Q: The target is a NadR/Ttd14 AAA domain-containing protein, possibly just one domain of it: MLYGLTGSSGTGKTTLGKRVADELGIAYMSGSITEIAKRHGYDPVAPMSLQDRIKLQFALLEDHVTMIAKAERPLIVDRTPIDFVGYILGEIDMHSHMRLSTEEIVAIEEYVDLCLETTVKLYDYVFVLGQLDHYEIKETRPADNRAYQTHTQLIMQGCMSRLHGRLNYMIVRQSDLEARVETIHDTLVHRMDDICKERASSAHIH

The starting nanobody, numbered sequentially along its chain, is: QVQLVESGGGLVQVGGSLRLSCVVSGSISTILAFGWYRQAPGKRREMVADISLFGDTEYAGSVKGRFTISRDNAKKTSYLQMNNVKPEDTGVYYCRLISPGEYWGQGTQVTVSS

Folding the sequences together gives this model.
């Protein structure tokens, strides 16, 4: 069983993901985008060309699939290929004065399709975290660009609409951590029970 | 349904050359990466070479400069050119691909004779 958390920065994915994993007694995984960028020879804080950004995005998806294939199940994954779509499309829209080449358009469309198909293929359930009305920023974490956060969040939610009926998901609308933990925990417990009931019914050929 | 079929394995003399092929069949649109892995008797499976969609390659240190991975996207095929083979190159060679998911071939035996 593979469960995903999707949401922009400022949605509290990491805190929530670790709490739910602890409550369920299951594994938790998050990828290091910085480490993947460095491994492919990119400075994660330096400007990069769109062509190099596209290559990095494909490498993120490849590494994601590879790391999941090695991981023990059940697993909660902090950041899914839906997040990766938010990253590339958000990047393009923030620089939208540029004309894209035909090759870049094709590559980006192909990447988006691969991210969506990978999510459907690998994930049994995805939780889409809503933005917090009041984002509690730790003093060591500067405030992110709120417009960028909203932009990428809308892209991620748009992906879920496109995947409707192909992927089990919910939008987690609560802002209170304990309420969010309870919602995800109860949903996963009921999902497990539903799978057991479906298998029992199929064994009786109904 | 995606299937990977390796071929080109067999017996080769030390210092010789061999070319492995991995042909992918089934309903698959894009292959993010091909990889070649090998397993000697009593050892763990190890990475030999990897090639991304854009042709970027990575090699195990033990084969760098001797082996070359390539891909033909139109044929959905990867090749591993093995030059100047050594006895330690003996093992079962597996093709791996990354697409929506990870897929492995059945393997092809390579035996380097002295």
């Amino acid at each position: 069983m593979l469960y995903g958390l999707t949401g922009s920065s400022g949605t509290g994915k990491t805190t929530l993901g670790k709490r739910v994993a602890d409550e369920l007694g299951i594994a938790y995984m998050s990828g290091s985008i910085t480490e993947i960028a460095k491994r492919h020879g990119y400075d994660p804080v330096a400007p990069m060309s769109l062509q190099d950004r596209i290559k990095l995005q494909f490498a993120l998806l490849e590494d994601h699939v590879t790391m999941i294939a090695k991981a023990e199940r059940p697993l909660i994954v902090d950041r899914t290929p839906i997040d990766f779509v938010g990253y590339i499309l958000g990047e393009i829209d923030m620089h939208s004065h540029m004309r894209l080449s035909t090759e870049e358009i094709v590559a980006i469309e192909e990447y988006v399709d691969l991210c969506l198909e990978t999510t459907v293929k690998l994930y049994d359930y995805v939780f889409v975290l809503g933005q917090l009305d009041h984002y509690e920023i730790k003093e060591t974490r500067p405030a992110d660009n709120r417009a960028y956060q909203t932009h990428t969040q809308l892209i991620m939610q748009g992906c879920m609409s496109r995947l409707h009926g192909r992927l089990n998901y919910m939008i987690v609308r609560q802002s209170d951590l304990e309420a969010r933990v309870e919602t995800i925990h109860d949903t996963l417990v009921h999902r497990m029970d539903d799978i057991c009931k479906e298998r029992a019914s199929s064994a009786h050929i109904h | 349904q995606v299937q990977l079929v390796e071929s080109g394995g067999g017996l080769v003399q030390v210092g010789g050359s061999l070319r492995l092929s991995c042909v992918v069949s089934g309903s698959i649109s894009t292959i993010l990466a091909f990889g070649w892995y090998r397993q000697a008797p009593g050892k763990r499976r190890e990475m030999v070479a990897d090639i991304s969609l854009f042709g970027d390659t990575e090699y195990a240190g033990s084969v760098k400069g001797r082996f070359t991975i390539s891909r033909d996207n139109a044929k959905k095929t990867s090749y591993l050119q093995m030059n100047n083979v050594k006895p330690e190159d003996t093992g079962v060679y597996y093709c791996r691909l990354i697409s929506p998911g990870e897929y492995w071939g059945q393997g092809t035996q390579v035996t380097v004779s002295s």

A: All structures and binding effects here are a model's estimates, and none is a measurement.

Q: In the first trial, do the binder mutations F54→L and I98→F cost us anything in binding?

A: Yes, the predicted loss is large. Originally, F54 in CDR2 rests against target K55 and F58, and I98 in CDR3 against target E62 and V65. The variant has no reliable pose, and this trial cannot apportion the blame, so the starting design remains the current lead.

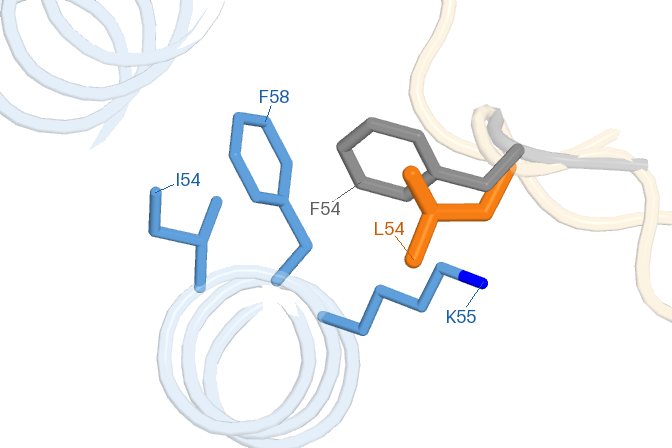
F54→L, overlaid on the earlier pose, near target I54, K55 and F58, with the old side chain gray, the new one orange and target residues blue. These views use one predicted model apiece and draw its polar contacts as dashes; only those that persist from model to model count as bonds in the text.

Q: Would E102→L in CDR3 be considered affinity-maturing?

A: No, predicted affinity stays flat. The glutamate only grazes target V65 and A69, while leucine settles against A69. That small nonpolar contact apparently adds little, and the mutation is not kept.

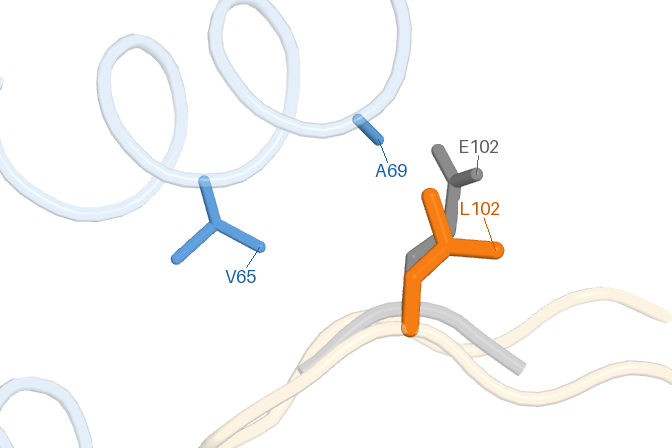
E102→L beside target V65 and A69.

Q: Do L32→W and R96→Y make the association less stable?

A: Yes, it is predicted to be far less stable. In the current lead, L32 in CDR1 sits on a hydrophobic patch of target F58, L61 and L114, and R96 in CDR3 hydrogen-bonds to target T66. The variant cannot be placed with confidence and is dropped. Tryptophan may crowd the patch, or tyrosine may be a poor substitute for the long, charged arginine.

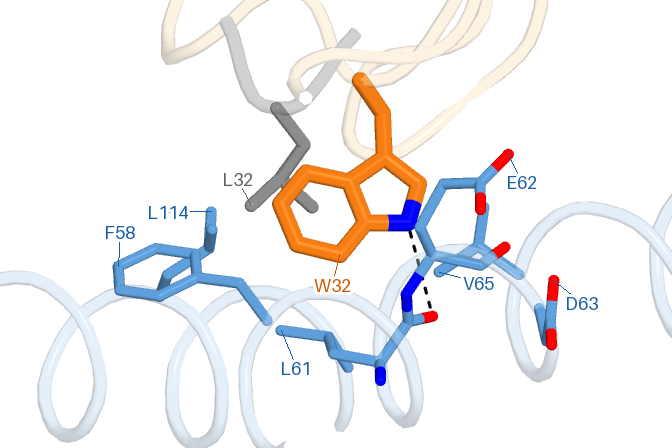
L32→W among target F58, L61, E62 and L114.

Q: Does A33→S in CDR1 cost any binding?

A: No, it gains predicted binding and becomes the current lead. Alanine simply lies against target E62, whereas serine keeps that contact and adds a hydrogen bond. A small hydroxyl plausibly suits the carboxylate by giving it a partner with little extra bulk.

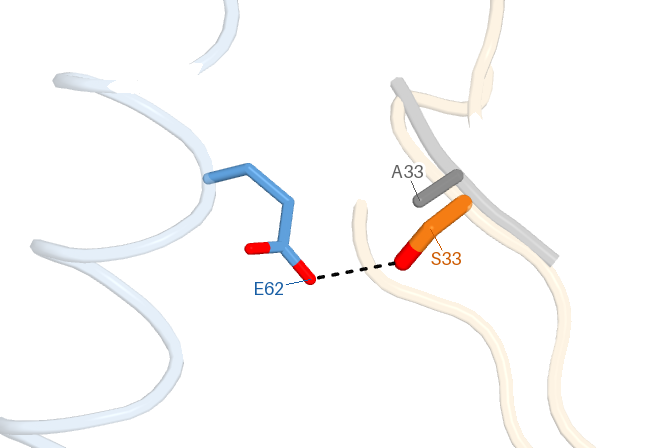
A33→S beside target E62.

Q: Would L32→V with Y103→W mature affinity?

A: No, the pair sharply erodes predicted affinity and is discarded. L32 now touches target F58, L61 and E62, but the shorter valine reaches only F58. Tryptophan in CDR3 still leans on target K121 but loses tyrosine's hydrogen bond to it. Binder S29 also loses its hydrogen bond to target E117. Either mutation could be responsible.

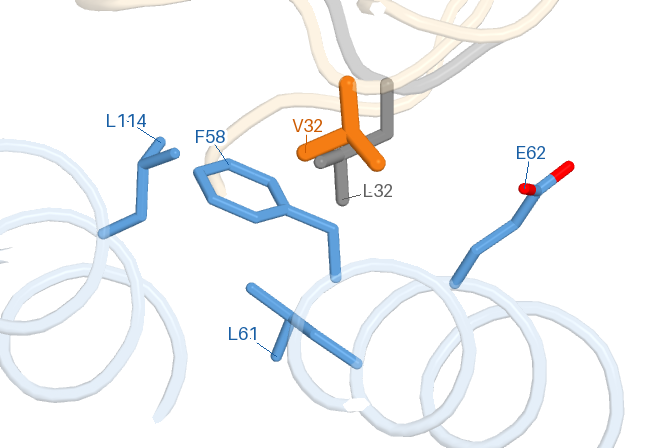
L32→V near target F58, L61, E62 and L114.

Q: Does G101→S in CDR3 destabilize the association?

A: Yes, the modelled association is less stable, so glycine stays. Both residues merely brush target V65, K121 and L122, but binder Y103 loses its hydrogen bond to K121. Serine may nudge the loop without gaining a polar partner of its own.

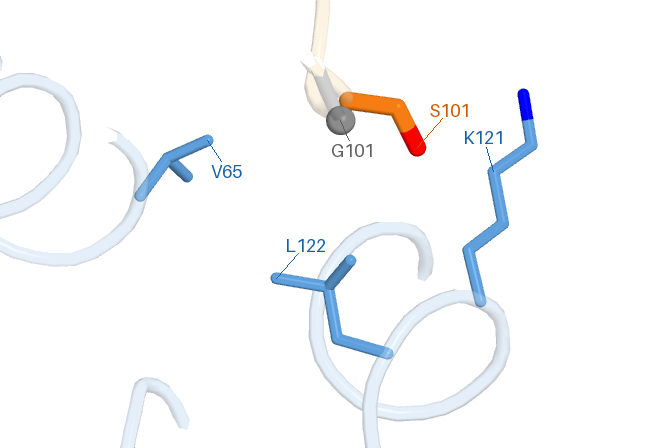
G101→S near target V65, K121 and L122.

Q: Is there a binding cost to E102→V?

A: No, predicted binding holds, though the current lead is unchanged. Glutamate now rests on target A69, as does valine, while binder S33 loses some packing against target E62. Given the similar result with leucine, charge seems unimportant at 102.

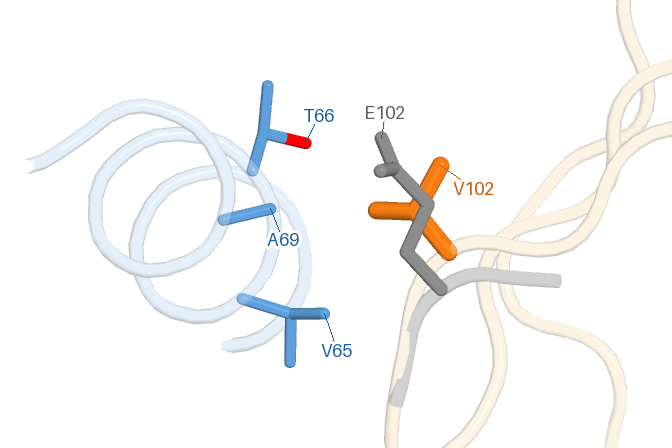
E102→V near target V65, T66 and A69.

Q: Would L32→F with E102→L count as affinity-maturing?

A: No, predicted affinity falls steeply, and neither is kept. L32 had contacted target F58, L61 and E62, and E102 target A69, but now no dependable pose emerges. Since E102→L alone was neutral earlier, suspicion falls on phenylalanine, whose rigid ring may not fit the patch.

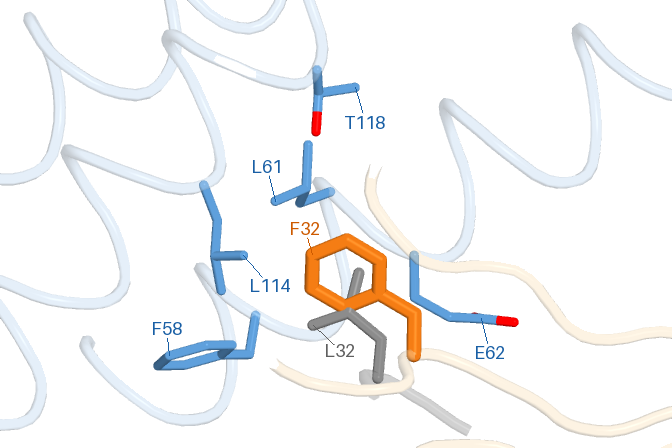
L32→F among target F58, L61, E62, L114 and T118.

Q: Does I98→F alone make the association less stable?

A: Yes, far less stable by prediction, and it is rejected. Isoleucine fits against target E62 and V65, while phenylalanine leaves the pose uncertain, suggesting limited room against this helix. This mutation could account for the first trial's loss, so the effect of F54→L remains unknown.

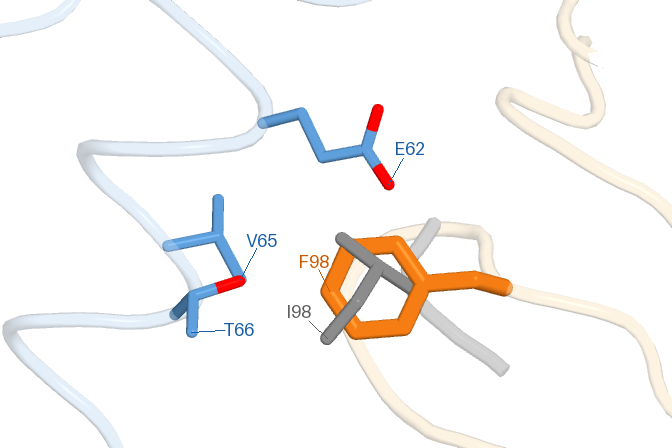
I98→F near target E62, V65 and T66.

Q: Does F54→R cost us binding?

A: Yes, much of the predicted binding is lost, so F54 stays. Its ring lies against target K55 and F58, and the arginine variant has no convincing pose. Arginine probably sacrifices aromatic packing while bringing a positive charge close to the lysine.

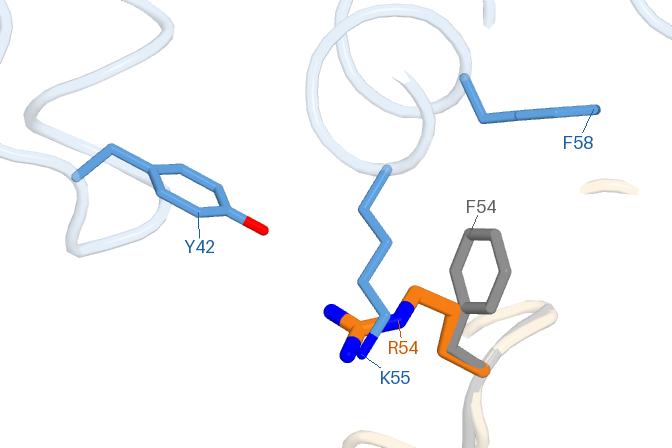
F54→R, overlaid on the earlier pose, near target Y42, K55 and F58.

Q: Would I98→V be an affinity-maturing change?

A: Yes, it matures predicted affinity and joins S33 in the current lead. Valine keeps isoleucine's contacts with target E62 and V65, and binder R96 gains a salt bridge to E62. Removing one carbon may let the neighboring side chains settle more favorably.

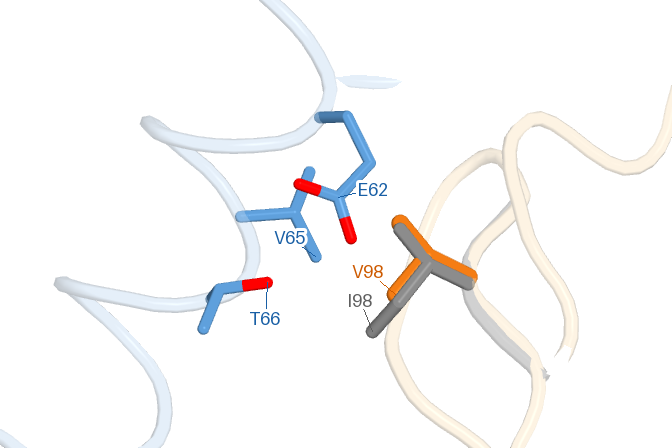
I98→V near target E62, V65 and T66.

Q: Does P100→A in CDR3 make the association less stable?

A: No, the computed association becomes more stable, and the mutation is carried forward. Proline touches target L114 and E117, and alanine only E117. Meanwhile, binder L32 takes up contact with L114 as binder T30 gives it up. Removing the proline ring may let the loops reseat, though the contacts alone do not clearly explain the gain.

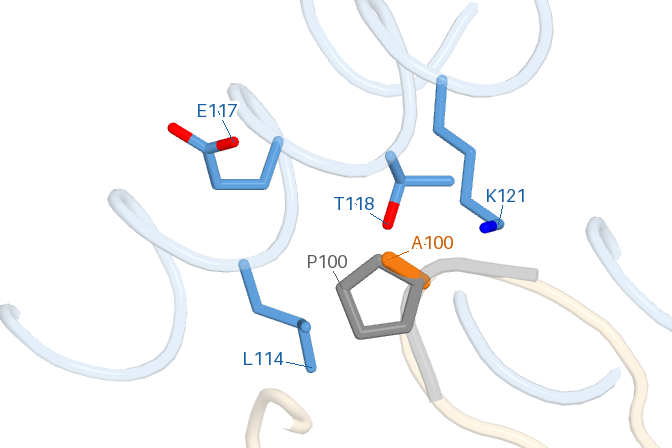
P100→A near target L114, E117, T118 and K121.

Q: Does V98→Y cost anything in binding?

A: Yes, predicted binding drops, and valine stays. Tyrosine contacts target V65 and T66 instead of E62 and V65. Binder R96 loses its hydrogen bond to T66, and binder S33 its packing on E62. As with phenylalanine, the ring seems too bulky here.

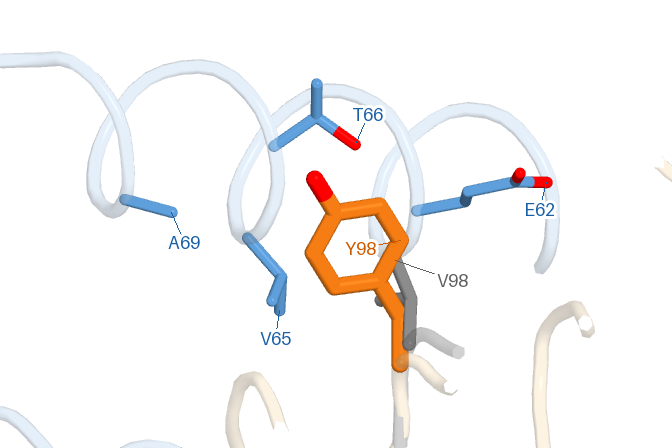
V98→Y near target E62, V65, T66 and A69.

Q: Would L53→N in CDR2 mature affinity?

A: No, predicted affinity is about level, and leucine is retained. Both side chains lie against target F58, so this position seems to tolerate polarity. Binder D56 gains a salt bridge to target K55, without a net benefit.

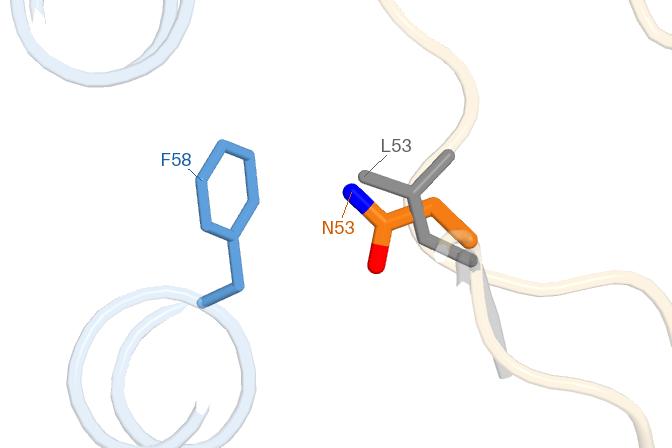
L53→N beside target F58.

Q: Do L32→I and G101→A make the association less stable?

A: No, it is predicted to be more stable, and both enter the current lead. Isoleucine keeps leucine's contacts with target F58, L61, E62 and L114, while alanine rests on target K121, which glycine only skimmed. Binder D56 forms the salt bridge to target K55, and binder S33 loses packing on E62. A snugger nonpolar fit is plausible, but neither mutation can be credited alone.

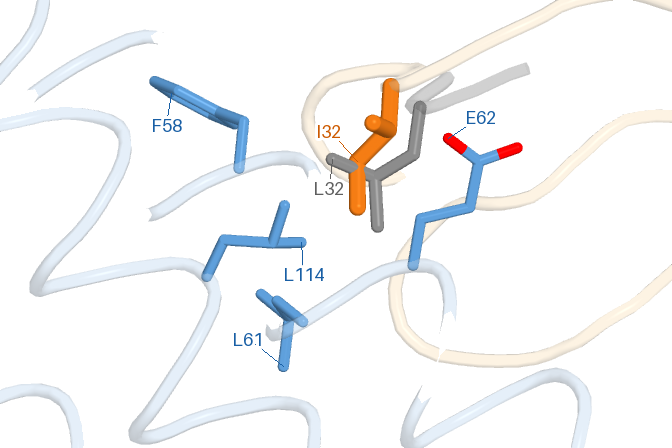
L32→I among target F58, L61, E62 and L114.

Q: Do A101→M and E102→W cost us binding?

A: Yes, predicted binding is lost, and the pair is set aside. Methionine gives up alanine's close contact with target K121. Tryptophan extends beyond target A69 to T66 and K70 and hydrogen-bonds to T66, but binder R96 loses its own bond to that threonine. The bridge from binder D56 to target K55 also disappears. The added bulk may displace more useful interactions than it creates.

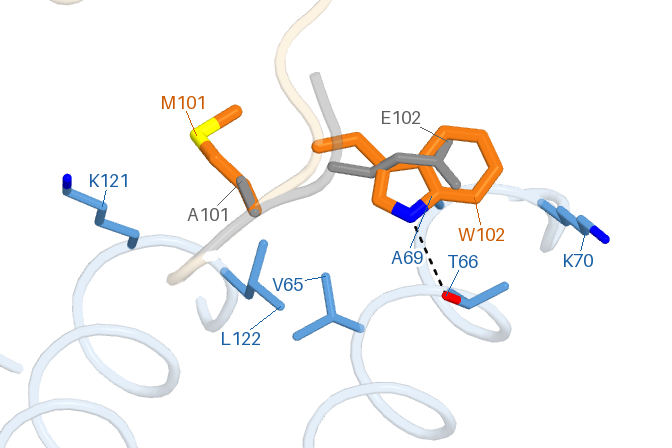
A101→M and E102→W near target V65, T66, A69, K70, K121 and L122.

Q: Would T30→Y in CDR1 be considered affinity-maturing?

A: No, it erodes predicted affinity and is not kept. Threonine now has only glancing contact with target E110 and L114, whereas tyrosine lies against E110 and hydrogen-bonds to it. These contacts do not explain the decline.

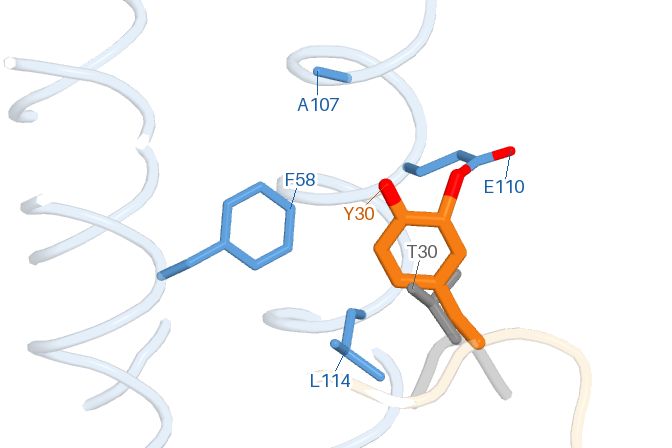
T30→Y near target F58, A107, E110 and L114.

Q: Which design is best overall?

A: The one combining L32→I, A33→S, I98→V, P100→A and G101→A has a confidently modelled interface and far better predicted binding than the start: QVQLVESGGGLVQVGGSLRLSCVVSGSISTIISFGWYRQAPGKRREMVADISLFGDTEYAGSVKGRFTISRDNAKKTSYLQMNNVKPEDTGVYYCRLVSAAEYWGQGTQVTVSS

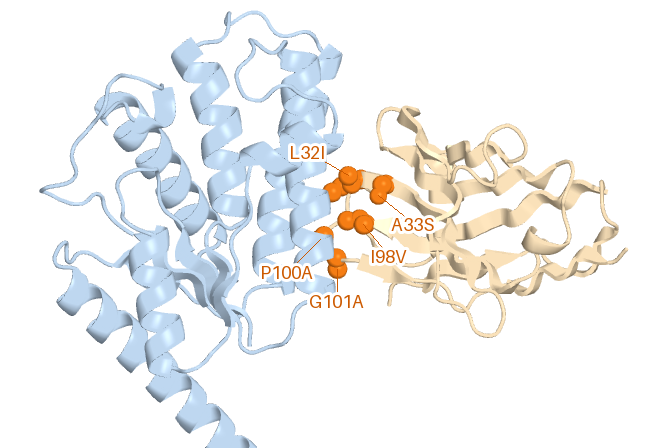
The final complex, with the target pale blue, the binder pale orange and side chains that differ from the start as orange spheres.

Q: What does this target want from a binder?

A: The predictions favor compact side chains against its helices. Binder position 32 suits isoleucine or leucine, covering target F58, L61 and L114. Position 98 favors valine against target E62 and V65, and alanines at 100 and 101 fit against target E117, T118 and K121. Binder F54 supplies an aromatic ring against target K55 and F58.

On the polar side, the predictions favor serine at 33, bonding to target E62. The best design also pairs binder R96 with target T66 and binder D56 with target K55. Positions 53 and 102 tolerate modest changes.

The predictions argue against aromatic rings at 98, arginine at 54, serine at 101 and tyrosine at 30. Rings or valine at 32, and added bulk at 101 and 102, also look unfavorable, though they appear only in paired mutations. An extra contact is no guarantee of better predicted binding, especially when it displaces an existing one.